# Mutations in a minibinder against a Streptomycetaceae iron-sulfur subunit

The surface covered by the binder consisted of exposed β-strand edges and a set of loops rich in proline and cysteine. It belonged to the iron-sulfur subunit of ubiquinol-cytochrome c reductase from Streptomycetaceae, possibly represented here by a single domain. All structures and effects on binding described below were computed, and none was measured in a laboratory.

Target sequence: MAAPGSGDPVYLQQPEEGRYTALSGVCTHSGCTVNPPEDGRFVCPCHNSCFDAATGAVLQGPATKALARFGITRTGDQLHLGTETA

Starting 94-residue binder: SSAASVKLKKPKNDKEILKDYAKFLRENIRIQRREARRASRRERRNLRKSIAALKAAEKEAEKLLKIPKKKLSPKSKKLLKKIRNIYIIFNPPQ

This is the structural model for those sequences.
């Protein structure tokens, strides 16, 4: 079930110069939006699932699937958010 | 699947970083309020707590915008380092 005309939140991060990651902010348990990362972790406010901020891997349930990760390609001064890669 | 373009700019100064962070928090608050309207009673309670924490962080960021860079505490400088490279973007409709 998706809302028409709205996009899901995606966290774009640059942990090192020139390296970018894009992880879905949509919790894989119930679809709530995870809070901004803190201490290397995303925490979902709805049921306290926790995810690794670098990889999206589940650190604490009830979620069982990692946050969606999107590919990033660079064209000049633009970054393009691609399809889910894992 | 979806695709989006994000144009990167030269490194921002501390004021721009704090402004972007405050905007980022306001957007997250707006999203969580929308989610709370459709949530179960327990989920809504948790979202309200989270929203309160995000609002406190937003107020702190706005307060820091009024302090000259040289007068920022070590704690505040650490916060700026942490938030420098985090953005929320939204997948555009296909």
């Amino acid at each position: 079930m998706a809302a028409p005309g709205s996009g899901d939140p995606v966290y774009l991060q640059q942990p090192e110069e020139g390296r970018y990651t894009a992880l879905s902010g949509v919790c894989t348990h119930s679809g709530c939006t995870v809070n901004p990362p803190e201490d290397g972790r995303f925490v979902c406010p709805c049921h306290n699932s926790c995810f690794d901020a670098a990889t999206g891997a589940v650190l604490q349930g009830p979620a069982t699937k990692a946050l969606a990760r999107f590919g990033i390609t660079r064209t000049g001064d633009q970054l393009h958010l691609g399809t889910e890669t894992a | 699947s979806s695709a989006a373009s994000v144009k990167l700019k030269k490194p921002k100064n501390d004021k721009e970083i704090l402004k972007d962070y405050a905007k980022f928090l306001r957007e997250n608050i707006r999203i969580q309020r929308r989610e709370a309207r459709r949530a179960s009673r327990r989920e809504r309670r948790n979202l309200r707590k989270s929203i309160a924490a995000l609002k406190a962080a937003e107020k702190e960021a706005e307060k820091l915008l009024k302090i000259p860079k040289k007068k920022l505490s070590p704690k505040s400088k650490k916060l700026l380092k942490k938030i420098r490279n985090i953005y929320i973007i939204f997948n555009p409709p296909q």

The binder's first strand paired with target Leu79 and Leu81, and its second with target Leu12. Its first two helices lay against the loops around target Thr33, Pro36 and Cys46. Each variant was compared with the parent, meaning the best design up to that point. All mutations were in the binder.

## The paired strands and their surroundings

When Ala4 to Tyr and Asn91 to His were put into the binder, predicted affinity held, and the parent was retained. Tyr4 kept the backbone hydrogen bond and packing with target Leu81 and also reached target Pro4 and Gly5. His91, like the asparagine, only grazed the target. The larger ring at position 4 was accommodated without evident benefit.

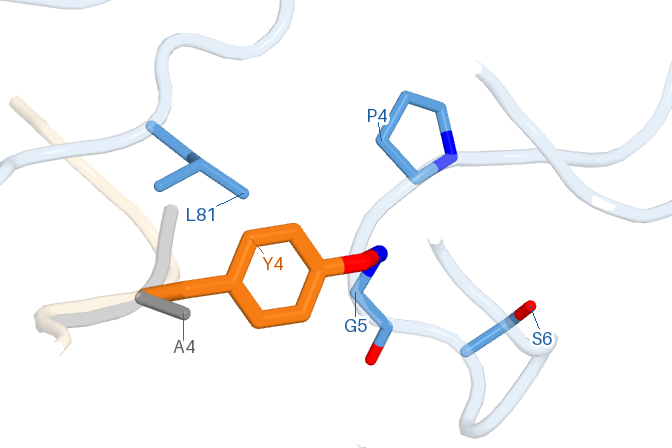
Ala4 to Tyr near target Pro4, Gly5 and Leu81, with the old side chain gray, the new one orange and target residues blue. The close-ups each come from a single predicted structure, whose polar contacts are dashed; the discussion ignores those that don't recur across predictions.

Leu54 to Ala with Ile89 to Leu, compared with the parent, was predicted to reduce affinity. Leu89 gained a backbone hydrogen bond to target Val10, but the short Ala54 no longer reached target Pro36. That lost nonpolar contact may have mattered, although neither mutation was tested alone.

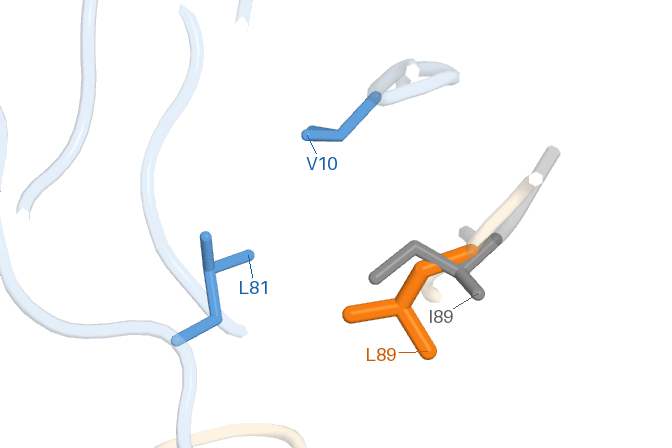
Ile89 to Leu beside target Val10 and Leu81.

With Val6 to Gln and Phe90 to Tyr, the modelled complex stayed about as stable as before, and neither mutation was kept. Gln6 lost the packing against target Leu12, and its backbone bonded to target Leu81 instead of Leu79, replacing the bond from binder Ala4. Tyr90 rested on target Pro9 as the phenylalanine had.

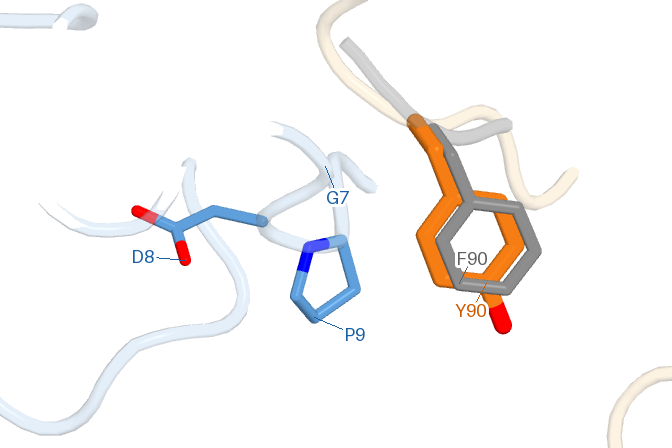
Phe90 to Tyr beside target Gly7, Asp8 and Pro9.

When Ser2 to Asp and Leu25 to Glu were introduced, predicted affinity fell. Position 2 lost its faint contact with target Leu81 to Thr83, while position 25 remained at the fringe of target Pro36. These small differences did not explain the decline.

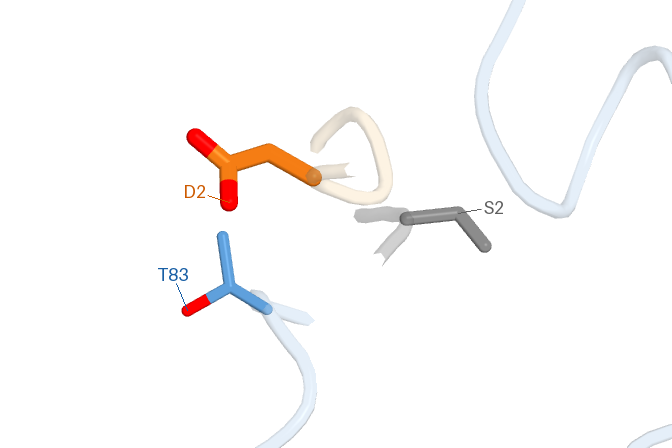
Ser2 to Asp near target Thr83, with the old binder superposed on the new pose.

## The Cys46 loop and the strand edges

Asn46 to Tyr with Pro93 to Asn was predicted to lower affinity relative to the parent. Binder Asn46 had hydrogen-bonded to the backbone of target Cys46, whereas the tyrosine only lay against target Cys46, His47 and Asn48. Asn93 loosened the contact with target Gly5, and binder Glu35 lost its bond to the backbone of target Thr33. The added aromatic surface apparently did not compensate.

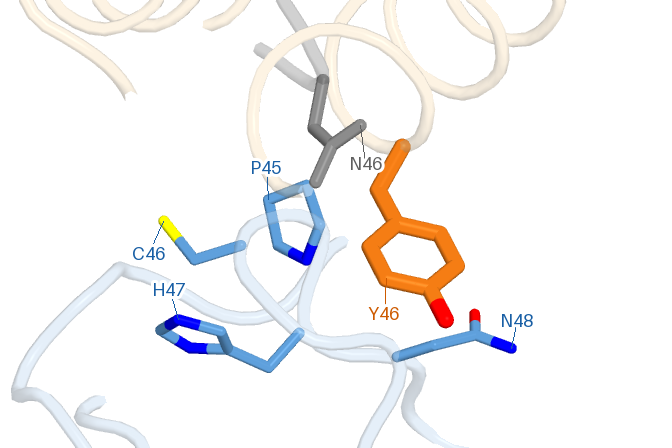
Asn46 to Tyr against target Pro45, Cys46, His47 and Asn48.

Owing to Ile88 to Asn and Phe90 to Leu, the modelled complex weakened. The binder shifted on the target: Asn88 made no lasting contact, and Leu90 left target Pro9 for Tyr11 and Pro37. The original hydrophobic pair may have helped to seat the second strand.

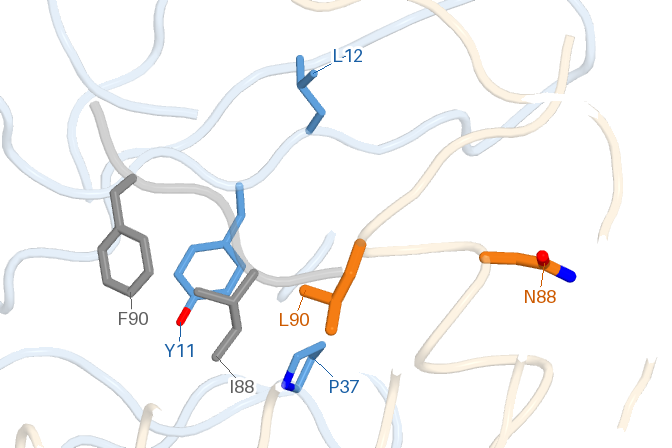
Phe90 to Leu and Ile88 to Asn near target Tyr11, Leu12 and Pro37, with the old binder superposed on the new pose.

When Ser5 to Ile, Val6 to Ile and Asn91 to Phe were combined, predicted affinity held, so the parent remained. Ile5 added contact with target Gln78, and Ile6 with target Leu81. Phe91 spread over target Pro4, Gly5, Val10 and Leu81 and formed a backbone bond with target Gly7. A broader interface thus brought no predicted gain.

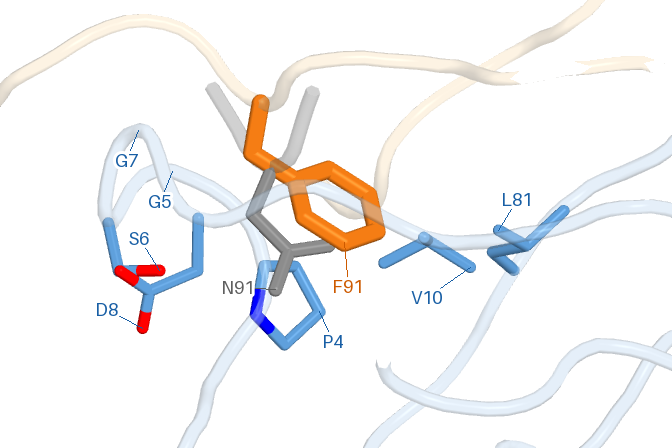
Asn91 to Phe among target Pro4 to Asp8, Val10 and Leu81.

Ala3 to Leu with Asn91 to Leu, compared with the parent, was predicted to enhance affinity, and this variant became the new parent. Both original residues had scarcely met the target. Leu3 now packed against target Phe70 and Gly82 and made a backbone bond with target Leu81. Leu91 packed against target Val10 and Phe70 and made a backbone bond with target Asp8. Together the leucines probably helped by covering the nonpolar Phe70 ring while extending the pairing of both strands.

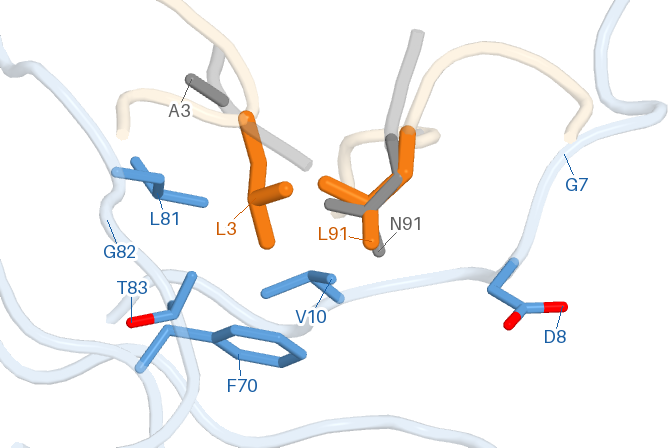
Asn91 to Leu and Ala3 to Leu around target Asp8, Val10, Phe70, Leu81 and Gly82.

## The helical face and the flanking strands

Owing to Ile31 to Asn and Ile89 to Val, the modelled complex weakened. Asn31 lost the packing on target Thr33. Val89 kept the backbone bond to target Val10 but no longer packed against it or target Leu81. Binder Asn28 and Leu54 also came away from target Pro36, so the loss could not be assigned to one site.

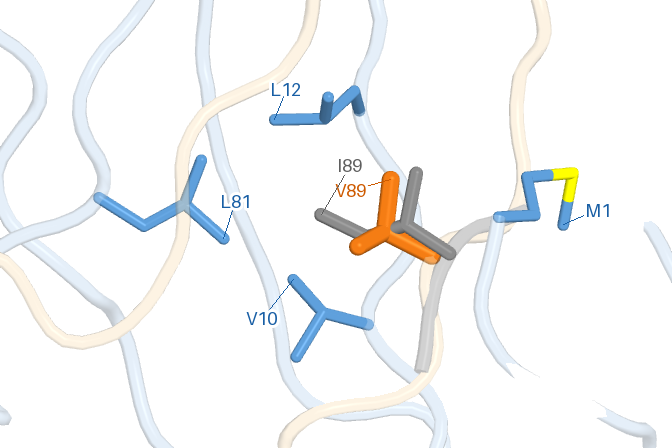
Ile89 to Val near target Val10, Leu12 and Leu81.

When Ser5 to Ala, Glu43 to Ala and Leu54 to Phe were put into the binder, predicted affinity held, and the parent was unchanged. The alanines gave up hydrogen bonds to target His80 and His47, respectively. Phe54 covered target Asn35 as well as Pro36, and binder Arg42 came to rest on target His47. Either the lost bonds contributed little or the new packing offset them.

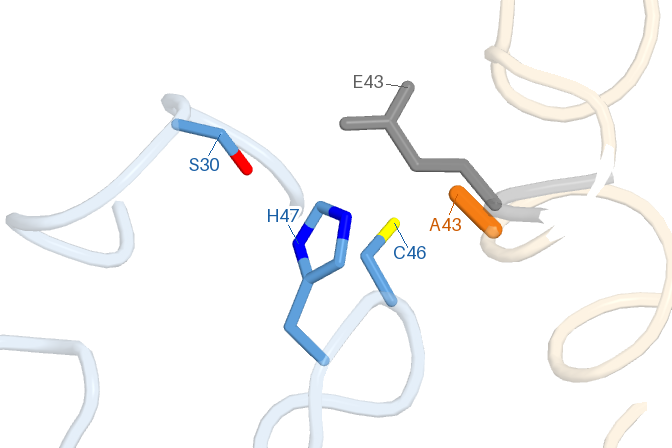
Glu43 to Ala near target Ser30, Cys46 and His47.

Asn46 to Tyr with Ile89 to Tyr was predicted to reduce affinity. Tyr46 again forfeited the hydrogen bond to the backbone of target Cys46, and Tyr89 exchanged packing on target Val10 and Leu81 for Leu12. Both variants carrying Tyr46 had also lost the bond from binder Glu35 to the target Thr33 backbone, suggesting that the bulky ring disturbed the seating of the helices.

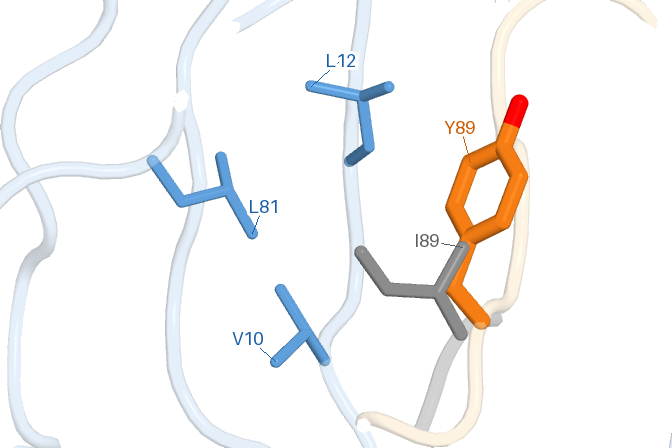
Ile89 to Tyr near target Val10, Leu12 and Leu81.

Owing to Leu3 to Met, Leu8 to Met and Phe90 to Tyr, the modelled complex weakened. Met3 reproduced the leucine's contacts, Met8 added target Arg74 and Asp77 to its packing, and Tyr90 gathered target Ala2 to Pro4 against itself. Binder Lys7, Asn28 and Leu54 lost contacts elsewhere. Tyr90 had been tolerated earlier, and the contacts gave no clear cause.

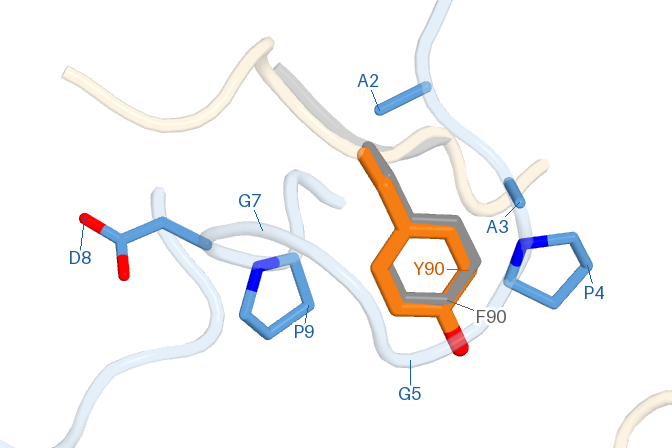
Phe90 to Tyr beside target Ala2 to Gly5 and Gly7 to Pro9.

When Ser1 to Asp and Glu43 to Arg were introduced, predicted affinity fell. Position 1 had no stable contact before or after. Arg43 left target His47 and lay against target Cys32 and Cys46, while binder Asn28 and Ile31 lost their hold on the target. Since Ala43 had been tolerated without the His47 bond, arginine's size or charge seemed a likelier cause than the missing bond.

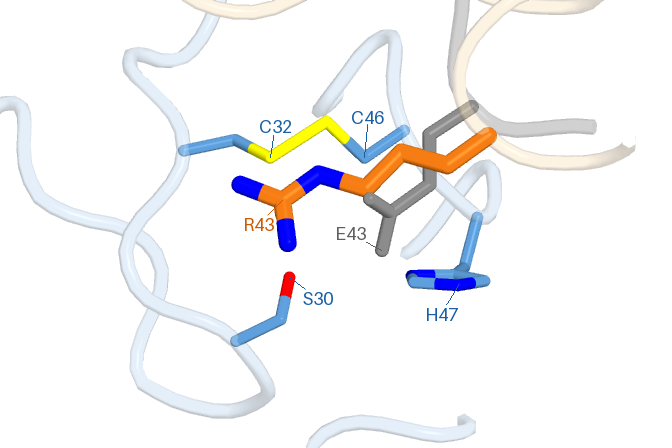
Glu43 to Arg near target Ser30, Cys32, Cys46 and His47.

## The surface around Tyr11, Thr33 and Pro36

Phe24 to Glu, Tyr87 to Ser and Ile89 to Gln, compared with the parent, were together predicted to reduce affinity. Glu24 lost contact with target Tyr11 and Pro36. Ser87 and Gln89 kept their backbone bonds but shed the packing on target Leu12, Val10 and Leu81. Strand pairing apparently could not make up for the loss of hydrophobic cover.

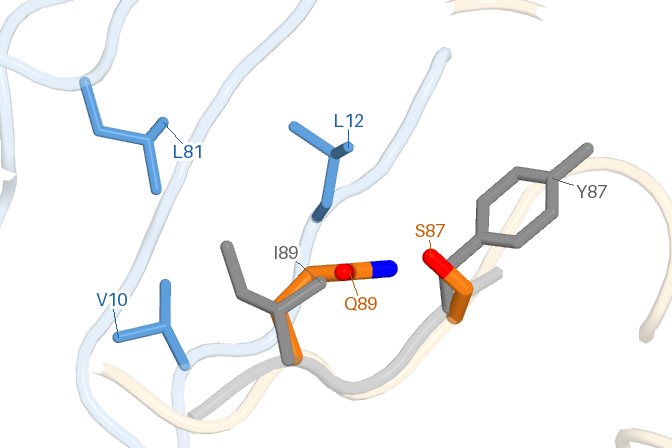
Ile89 to Gln and Tyr87 to Ser opposite target Val10, Leu12 and Leu81.

Owing to Lys10 to Ile, Phe24 to Leu and Ser50 to Val, the modelled complex weakened. Ile10 removed a salt bridge to target Glu17, and Leu24 reached target Pro36 but not Tyr11. Val50 touched target Pro45 but could not replace the serine's hydrogen bond to target Asn35, which also lost its bond from binder Gln32. Any of these losses could have contributed.

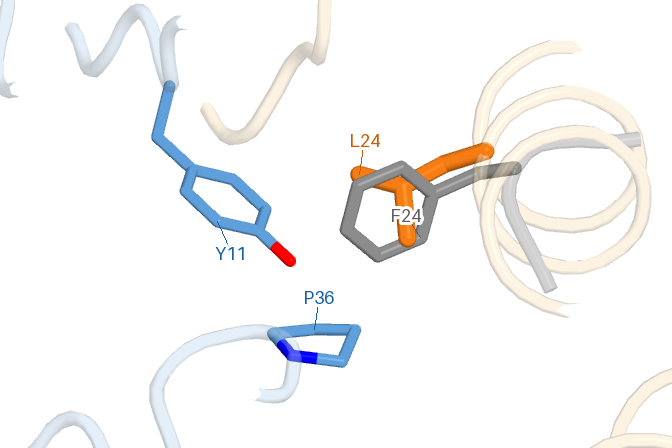
Phe24 to Leu near target Tyr11 and Pro36.

When Pro11 to Leu, Asn28 to Leu and Ile89 to Val were put into the binder, predicted affinity rose, and all three were carried forward. Leu11 reached target Asp77, where the proline had made no stable contact. Leu28 gave up a hydrogen bond to target Tyr11 and packed on target Thr33 as well as Pro36. Val89 kept its backbone bond and moved its packing to target Leu12. Because Val89 had also appeared in a variant predicted to be weaker, the new leucines were plausible contributors, though neither was isolated.

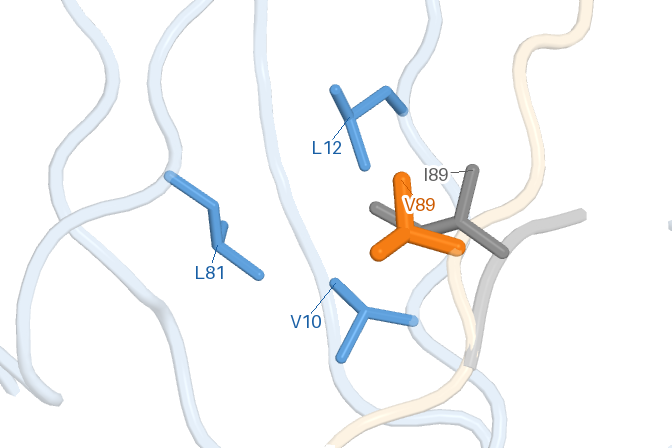
Ile89 to Val opposite target Val10, Leu12 and Leu81.

Ser2 to His with Glu35 to Gln was predicted to enhance affinity, and this variant replaced the parent. His2 traded a hydrogen bond to the backbone of target Leu81 for packing on target His80. Gln35 lost the bond to the side chain of target Thr33 but bonded to the backbones of both Gly31 and Thr33, while binder Gln32 took up the side-chain bond. An amide can donate hydrogen bonds to backbone carbonyls, which a carboxylate cannot, and this may have suited the loop.

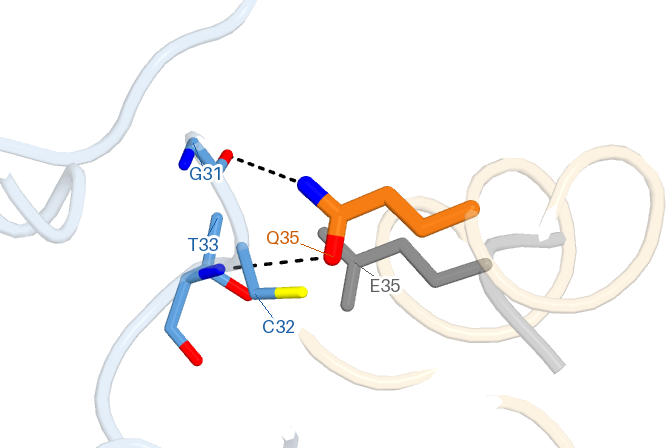
Glu35 to Gln beside target Gly31, Cys32 and Thr33.

Owing to Ala4 to Phe and Leu91 to Asn, the modelled complex weakened, and the parent was retained. Phe4 made the same contacts with target Leu81 as the alanine. Asn91 turned toward target Ala3 and Gly5, losing the packing on target Val10 and Phe70 and the backbone bond to target Asp8. As an aromatic residue at position 4 had been tolerated earlier, removal of the leucine was the more likely cause.

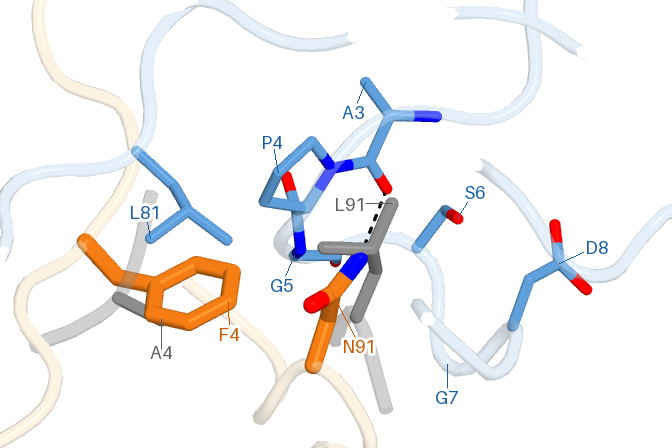
Leu91 to Asn and Ala4 to Phe near target Ala3 to Asp8 and Leu81.

## The interface as a whole

The best design carried Ser2 to His, Ala3 to Leu, Pro11 to Leu, Asn28 to Leu, Glu35 to Gln, Ile89 to Val and Asn91 to Leu. It was predicted to bind far better than the starting binder, and its interface was modelled with confidence.

Final sequence: SHLASVKLKKLKNDKEILKDYAKFLRELIRIQRRQARRASRRERRNLRKSIAALKAAEKEAEKLLKIPKKKLSPKSKKLLKKIRNIYIVFLPPQ

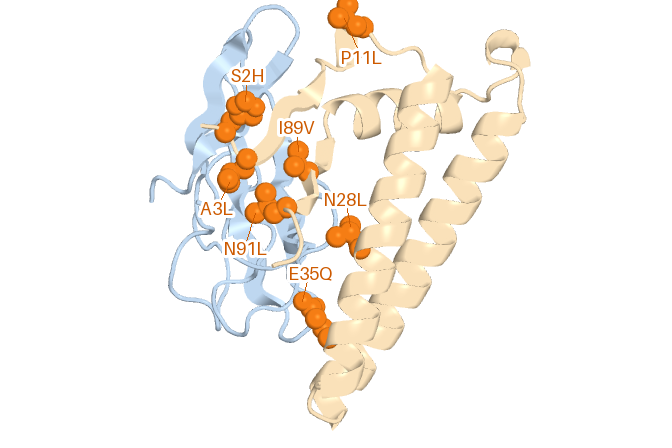
The final complex, with the target pale blue, the binder pale orange and side chains that differ from the start as orange spheres.

The predictions favored a binder that paired with both target strand edges, through positions 3 to 8 and 87 to 91, and covered the nearby nonpolar residues. Leucines at binder positions 3 and 91 met target Phe70, while hydrophobic or aromatic side chains at 87 to 90 covered target Pro9 to Leu12. Leu8 and Leu11 lay by the loop containing target Asp77. On the first helix, the favored combination was Phe24, Leu28 and Ile31, facing the surface around target Pro36 and Thr33.

At the target loops, the predictions favored neutral hydrogen-bonding side chains: binder Gln32 and Gln35 for target Gly31 to Asn35, Asn46 for the target Cys46 backbone, and Ser50 for target Asn35. They disfavored variants with polar replacements at binder positions 24, 31, 88 or 91 once those sites held hydrophobic residues, and variants with Tyr46 or Arg43. Extra contact with the target's N-terminal tail did not accompany any clear benefit in the variants with new aromatic side chains there. Because mutations were always made in groups, these preferences remained inferences about individual positions.